The target was the cyclin N-terminal domain of the G2/mitotic-specific cyclin cig2 from Schizosaccharomyces pombe.

Target sequence: EIFEYIRKLDLKCLPNPKYMDQQKELTWKMREILNEWLVEIHSNFCLMPETLYLAVNIIDRFLSRRSCSLSKFQLTGITALLIASKYEEVMCPSIQNFVYMTDGAFTVEDVCVAERYMLNVLNFDLS

Starting nanobody (both chains numbered sequentially): QVQLVETGGGLVQPGGSLRLSCTASGFTFSSYAMNWVRQAPGKGLEWLSGIGPSGSTIYYVDSVKGRFTISRDNAKNTLYLQMNSLQPDDTAVYFCARAPFLVIPGLEPLDYWGQGTQVTVSS

Co-folded model of the target and the binder:
């Protein structure tokens, strides 16, 4: 089931093809798949729509500044949702809950390292 | 260049078993989800099963659950499908297909396909 928010974001924010052209391993199809997965997590955690909007923005800003391997793409996505949750939610789910959604692909430490790195790349500017 | 090559198809009697293999090359196998899809004569594509990059996440369509087992060996770049208790309506061409980084049930995420291998279940 596709959430109306993500569908709206895909239509409204037609991606700049040049940003993804700079990514060696990623395509817009893969970005869409990541969005669908993040929508599922957003629903499971009952997060606010603002949280999902911010996570999508974080991902797009990060990918505009840094190349991301396909093996780290899921990590980038879940880490962006964690960052957005800490910023927008009154009751942010624990980091263990976010790691659980990666089904064994990444550890708590992986997400912690990714969080610090992504915030550095964005200069802590989440607004 | 991405290549997926299925083997192990053939003719088998009802109740029999087959093991399909799919050998992958031209990409980092362990970074992709892998799937099995079949197409029976005169019918559309039916997604059967998928397995995540690490092998931890596995899905099956209900009609094959308990009879078919998907697995992968990332050291050998090979995907497997063990098919047991085969019935005549399992007759189809079986395709190996790749999806980026996540297993999601269904055909939508599949980006590269093998040539298929014929499985015929007949007495």
């Amino acid at each position: 089931e596709i959430f109306e928010y993500i569908r709206k974001l895909d239509l409204k924010c037609l991606p700049n093809p040049k940003y993804m052209d700079q990514q060696k391993e990623l395509t817009w199809k893969m970005r869409e798949i990541l969005n669908e997965w993040l929508v599922e997590i957003h629903s499971n955690f009952c997060l606010m729509p603002e949280t999902l909007y911010l996570a999508v923005n974080i991902i797009d800003r990060f990918l505009s500044r840094r190349s991301c391997s396909l093996s780290k793409f899921q990590l980038t996505g879940i880490t962006a949702l964690l960052i957005a949750s800490k910023y927008e939610e009154v009751m942010c789910p624990s980091i263990q809950n976010f790691v659980y959604m990666t089904d064994g692909a990444f550890t708590v430490e992986d997400v912690c390292v990714a969080e610090r790195y992504m915030l550095n790349v964005l200069n802590f500017d989440l607004s | 260049q991405v290549q997926l090559v299925e083997t192990g198809g053939g003719l088998v009697q009802p109740g029999g078993s087959l093991r399909l293999s799919c050998t992958a090359s031209g990409f980092t196998f362990s970074s992709y989800a892998m799937n099995w899809v079949r197409q029976a004569p005169g019918k559309g594509l039916e997604w059967l099963s998928g397995i995540g990059p690490s092998g931890s996440t596995i899905y099956y369509v209900d009609s094959v659950k308990g009879r078919f087992t998907i697995s992968r060996d990332n050291a050998k770049n090979t995907l497997y499908l063990q098919m047991n208790s085969l019935q005549p309506d399992d007759t189809a061409v079986y395709f190996c297909a790749r999806a980026p980084f996540l297993v999601i049930p269904g055909l939508e995420p599949l980006d590269y396909w093998g040539q298929g291998t014929q499985v015929t279940v007949s007495s």

All structures and binding effects here were computed from modelled interfaces rather than measured.

## Round 1: Position 31

The first swap was S to V at position 31, in the binder's CDR1 loop, where the serine only grazed target S71. Binding to the target was predicted to be preserved, and the starting design remained the best so far.

Valine grazed the same residue, probably too lightly for its hydrophobic surface to matter. Elsewhere, binder S54 gained hydrogen bonds to target D103, and binder F101 traded target M30 for Q74.

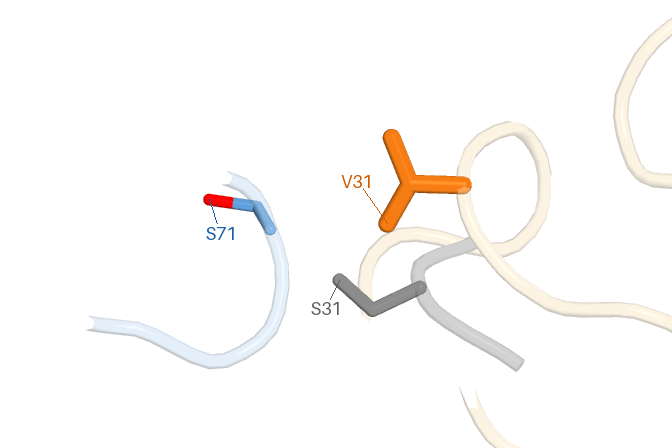
S to V at position 31 beside target S71, with the old side chain gray, the new one orange and the target blue. These views use one predicted model apiece and draw its polar contacts as dashes; the description keeps to bonds found in a majority of the models.

## Round 2: Positions 56 and 102

This round paired S to D at position 56, in CDR2, with L to Q at position 102, in CDR3. The serine had brushed target D103, while the leucine had rested against target W37 and Q74. Our calculations indicated that the pair disfavored complex formation, and it was dropped.

The model could not place this binder reliably. An aspartate might repel target D103, and glutamine might cover target W37 less well than leucine, but either swap could have been responsible.

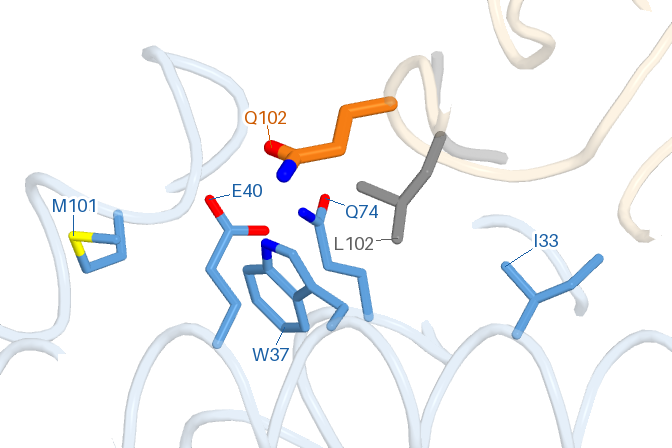
L to Q at position 102, with target I33, W37, E40, Q74 and M101.

## Round 3: Positions 30, 100 and 104

Three swaps came together: S to R at position 30 in CDR1, and P to V at position 100 and I to Y at position 104 in CDR3. The serine had no consistent partner, the proline lay against target M30, and the isoleucine just reached target I33. The mutant showed enhanced predicted binding and became the best design so far.

The pose shifted. Binder R30 skimmed target G104, V100 settled against target L70 and S71, and Y104 leaned on target I33 while hydrogen-bonding to E36. Binder P53 and S54 gained contacts with the target loop around D103, although binder Y32 left target L70. Tyrosine's ring and hydroxyl plausibly suited a partly nonpolar, partly acidic patch, but the gain belonged to the swaps as a group.

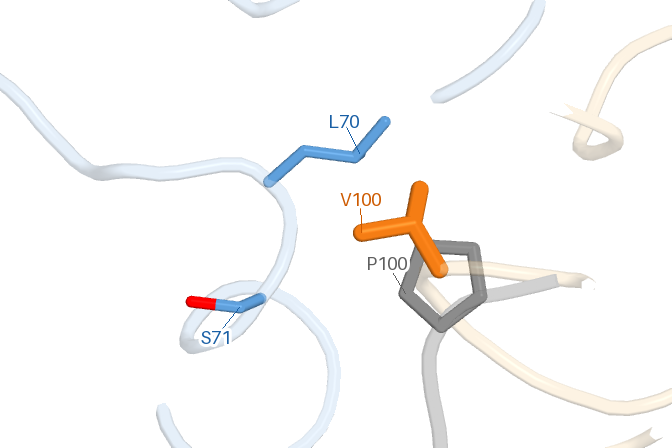
P to V at position 100 near target L70 and S71, with the old binder laid onto the new pose.

## Round 4: Position 109

The swap was P to A at position 109, a CDR3 site with no lasting target contact. Modelled binding improved over the best design so far, and A109 was carried forward.

Alanine made only glancing contact with target M30 and L70, but its neighbor, binder E108, now packed against target M30 and I33. Proline restricts the backbone, so removing it may have let the loop settle closer.

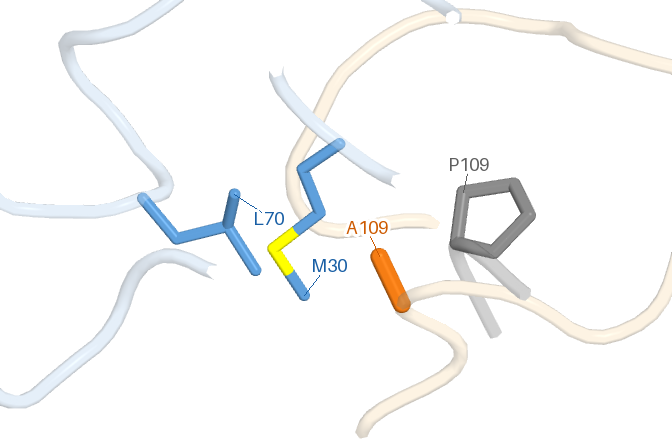
P to A at position 109, with target M30 and L70.

## Round 5: Positions 53 and 102

P to H at position 53, in CDR2, was combined with L to A at position 102. The proline had sat against target D103, G104 and A105, and the leucine against target I33, W37 and Q74. By the calculations, the pair probably impaired binding severely, and neither swap was kept.

No dependable pose emerged. Histidine may have crowded the target loop, or alanine may have left a gap over target W37. Both designs that replaced binder L102 had now fared worse, though each carried a second swap.

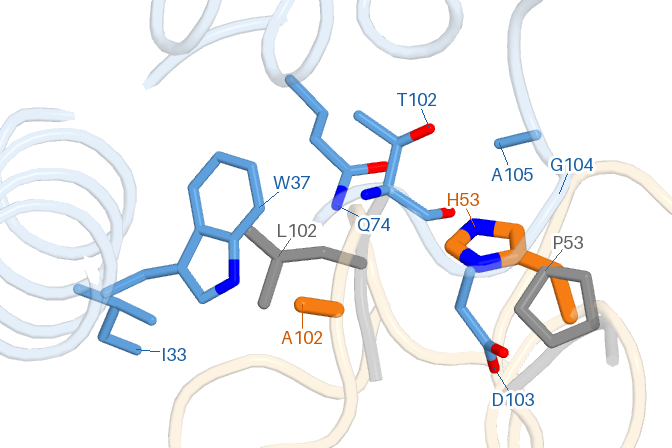
P to H at position 53 and L to A at position 102, with target I33, W37, Q74 and T102 through A105.

## Round 6: Positions 31, 53 and 100

The swaps were S to N at position 31, P to A at position 53 and V to I at position 100. The serine had brushed target G104 and A105, the proline had covered target D103 through A105, and the valine had met target L70 and S71. Placed in the best design so far, the set seemed inconsequential for predicted binding and was not adopted.

Binder N31 and I100 kept their predecessors' partners. A53 lay against target G104 and made a backbone hydrogen bond with target D103, while binder E108 lost its packing against target K29. These modest changes in size apparently left the fit much as it was.

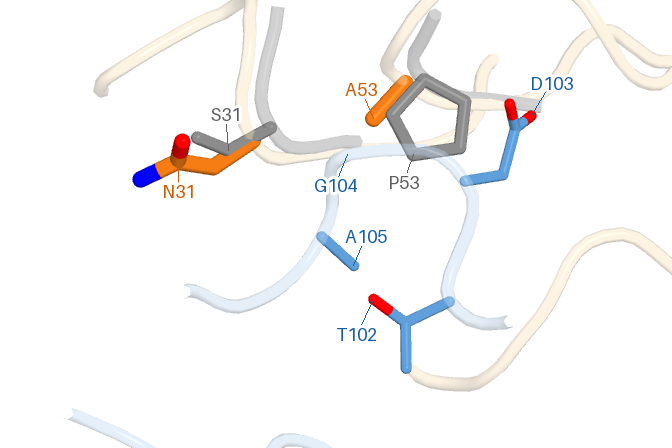
P to A at position 53 and S to N at position 31, with target T102 through A105.

## Round 7: Position 54

Next came S to Y at position 54, in CDR2. The serine had nestled against target D103, with both a side-chain and a backbone hydrogen bond. Computed binding was preserved, and the serine stayed.

Tyrosine lost the side-chain bond, kept the backbone one and spread onto target G104. Binder S56 gained a hydrogen bond to target D103, and binder E108 stopped packing against target K29. The gains and losses may have cancelled.

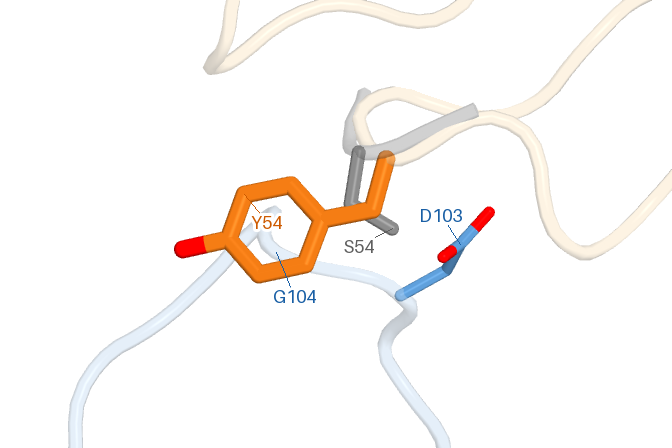
S to Y at position 54, with target D103 and G104.

## Round 8: Positions 55 and 104

G to K at position 55, in CDR2, accompanied Y to R at position 104. The glycine had lightly touched target D103, and the tyrosine had rested on target I33. Our calculations indicated that the pair strongly disfavored complex formation, so it was discarded.

Binder K55 still grazed target D103. R104 packed against target I33 and W37 and formed a salt bridge with E40, and binder V100 gained a backbone bond to target S71. However, binder F101 and E108 both lost target M30. These contacts did not readily explain so large a drop, though losing glycine's backbone freedom could have contributed. A new salt bridge was no guarantee of a better design.

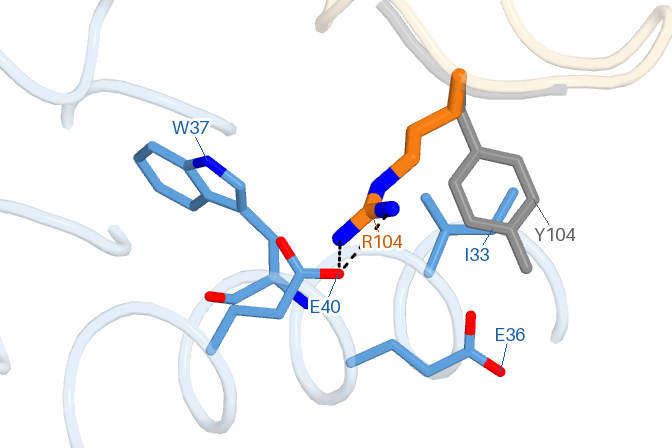
Y to R at position 104, with target I33, E36, W37 and E40.

## Round 9: Positions 100, 104 and 109

This round made V to P at position 100, Y to I at position 104 and A to P at position 109. The valine had contacted target L70 and S71, the tyrosine target I33, and the alanine, faintly, target M30 and L70. The mutant's predicted binding was greatly diminished, and it was set aside.

Its placement was too uncertain to read contacts from. The swaps had restored the starting CDR3 while leaving binder R30, which suggested that the earlier gains depended on the CDR3 changes and that the arginine could not sustain them alone.

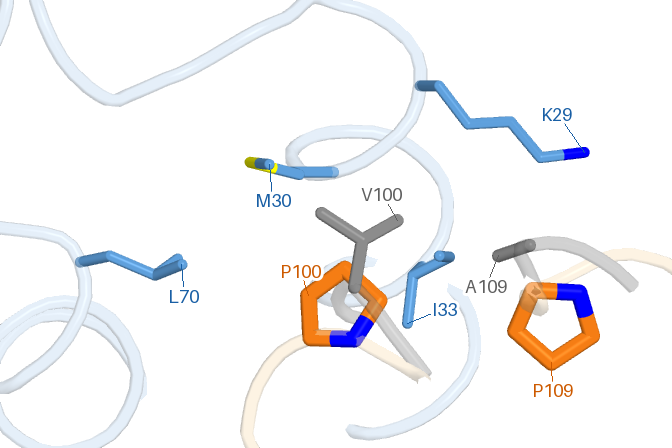
V to P at position 100 and A to P at position 109 near target K29, M30, I33 and L70, with the old binder laid onto the new pose.

## Round 10: Positions 56 and 100

S to N at position 56 was joined by V to W at position 100. The serine had skimmed target D103, and the valine had lain against target L70 and S71. Predicted binding improved over the best design so far, and both swaps were carried forward.

Binder W100 spanned target M30, I33, L70 and F73, whereas N56 had no regular partner. Binder F101 exchanged target M30 for W37, L102 reached target T102, and S54 lost its packing and backbone bond with target D103. The broad tryptophan ring covering a hydrophobic patch on the target's helices was the likeliest explanation, although that swap was not tested alone.

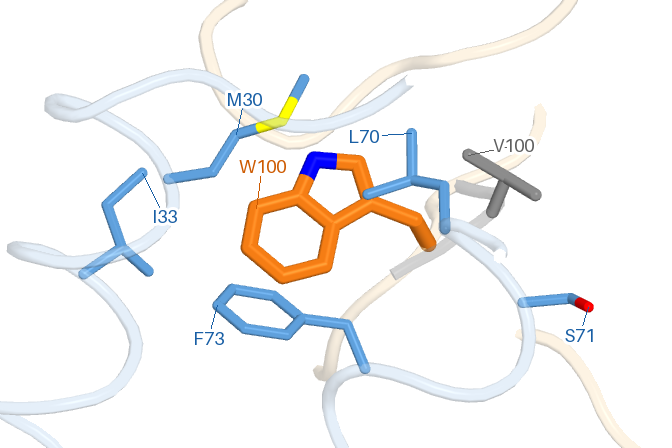
V to W at position 100, with target M30, I33, L70, S71 and F73.

## Round 11: Positions 53, 100 and 109

The swaps were P to S at position 53, W to V at position 100 and A to G at position 109. The proline had pressed on target D103 and A105, the tryptophan had covered the hydrophobic patch, and the alanine by now had no stable contact. In the model, the combination probably impaired binding, and it was not kept.

In a shifted pose, binder V100 returned to target L70 and S71, and G109 grazed target L70. Binder S53, S54 and N56 made backbone hydrogen bonds to target D103, but S54 lost its side-chain bond, and F101 left target W37 and Q74. The added polar contacts apparently could not replace the lost aromatic packing.

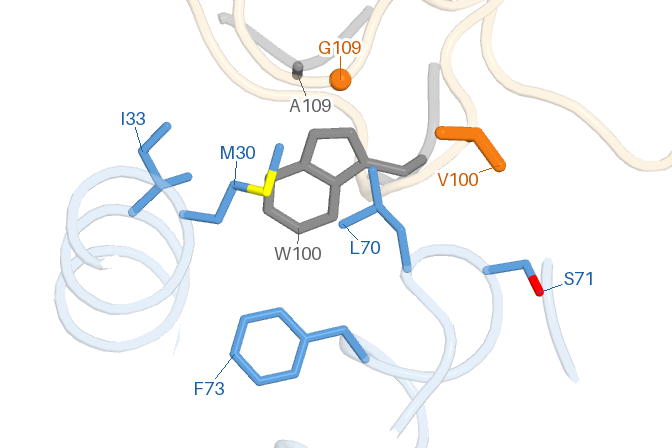
W to V at position 100 and A to G at position 109, with target M30, I33, L70, S71 and F73.

## Round 12: Positions 31, 32 and 101

This round combined S to L at position 31, Y to N at position 32 and F to K at position 101. In CDR1, the serine had just reached target G104 and A105, and the tyrosine target S71. The CDR3 phenylalanine had packed against target I33, W37 and Q74. The set seemed unfavorable to predicted binding, and the best design so far stood.

The binder took a different pose, with L31 against target M101 and D103, N32 hydrogen-bonded to target D103, and K101 against target S71, A105 and F106. A charged lysine likely suited the phenylalanine's largely nonpolar site poorly, though the CDR1 swaps could also have driven the move.

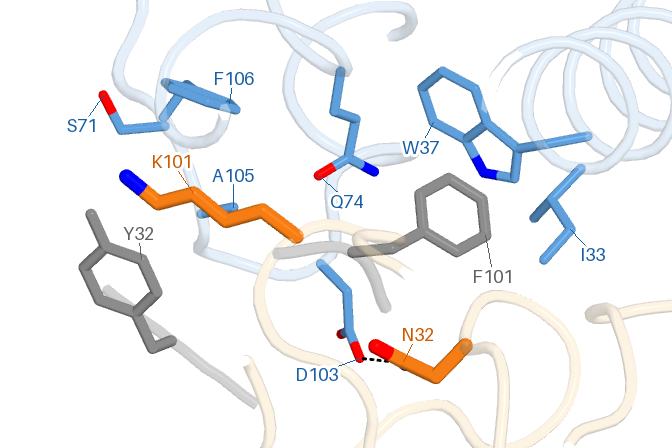
F to K at position 101 and Y to N at position 32, with target I33, W37, S71, Q74, D103, A105 and F106.

## Round 13: Position 54

S to Y at position 54 was tried again, now with binder N56 and W100 present. Here the serine's only contact was a hydrogen bond to target D103. Binding was predicted to be preserved, and the swap was not adopted.

Tyrosine gave up that bond to lie against target G104, and binder E108 gained target I33. Packing again appeared to compensate for a hydrogen bond.

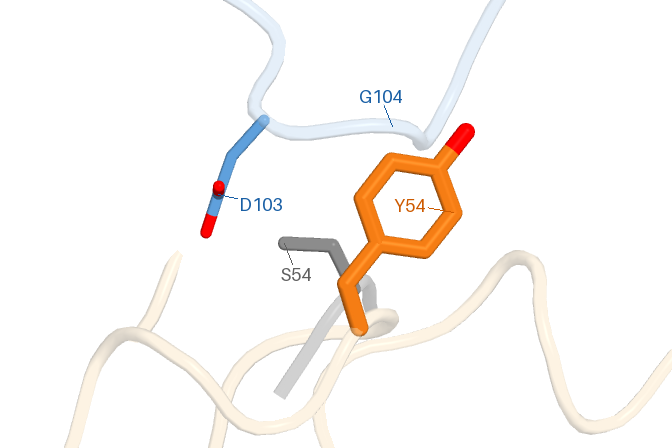
S to Y at position 54, beside target D103 and G104.

## Round 14: Position 31

S to V at position 31 was also repeated, with the serine now brushing target G104 and A105. Our calculations indicated that it was neutral toward complex formation, so the serine remained.

Valine packed against target A105, and binder S54 regained its packing and backbone bond with target D103. These additions brought no clear benefit, consistent with position 31 lying at a tolerant edge.

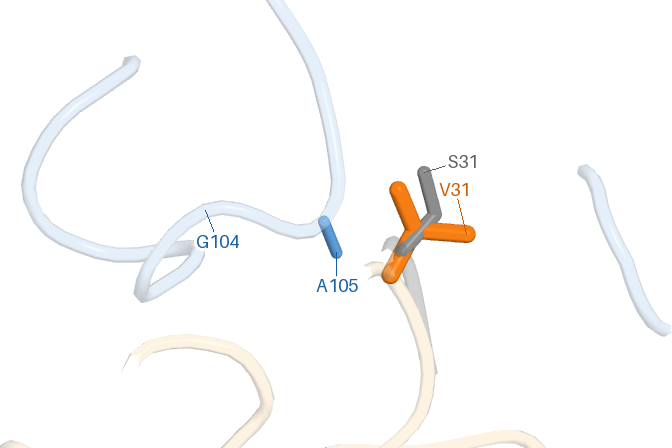
S to V at position 31, with target G104 and A105.

## What the predictions favored

The best design overall came from round 10, with predicted binding far better than the start's and a moderately confident modelled interface. It carried R30, N56, W100, Y104 and A109.

Final sequence: QVQLVETGGGLVQPGGSLRLSCTASGFTFRSYAMNWVRQAPGKGLEWLSGIGPSGNTIYYVDSVKGRFTISRDNAKNTLYLQMNSLQPDDTAVYFCARAWFLVYPGLEALDYWGQGTQVTVSS

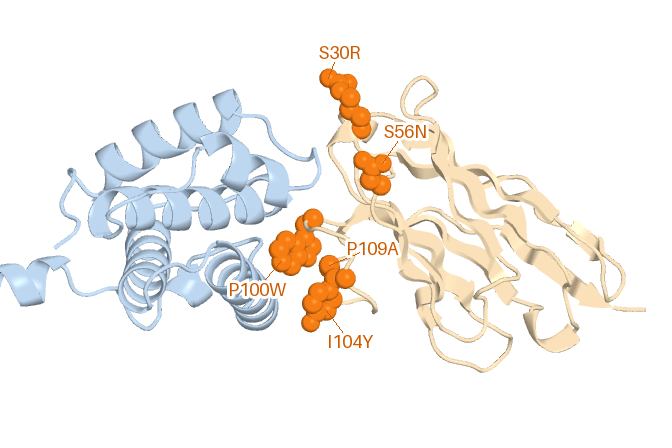
The whole final complex, with the target pale blue, the binder pale orange and side chains that differ from the start as orange spheres.

The predictions favored a hydrophobic, aromatic CDR3 against the target's helices. That meant a large ring at binder position 100 for target M30, I33, L70 and F73, phenylalanine at 101 for target I33, W37 and Q74, leucine at 102 for target W37 and T102, and tyrosine at 104 for target I33. Binder E108 lay against target K29, and alanine was preferred to proline at 109, the only gain traced to a single swap.

CDR2 held the target loop through compact residues, with P53 against target D103 and A105, and S54 and T57 hydrogen-bonded to target D103. Tyrosine at binder position 54 and valine at 31 were tolerated without benefit.

The predictions argued against shrinking W100 or L102, putting polar or charged side chains at 101 or 102, and pairing K55 with R104, although each warning came from combined swaps. Overall, they favored keeping the nonpolar surface covered over collecting extra hydrogen bonds or salt bridges.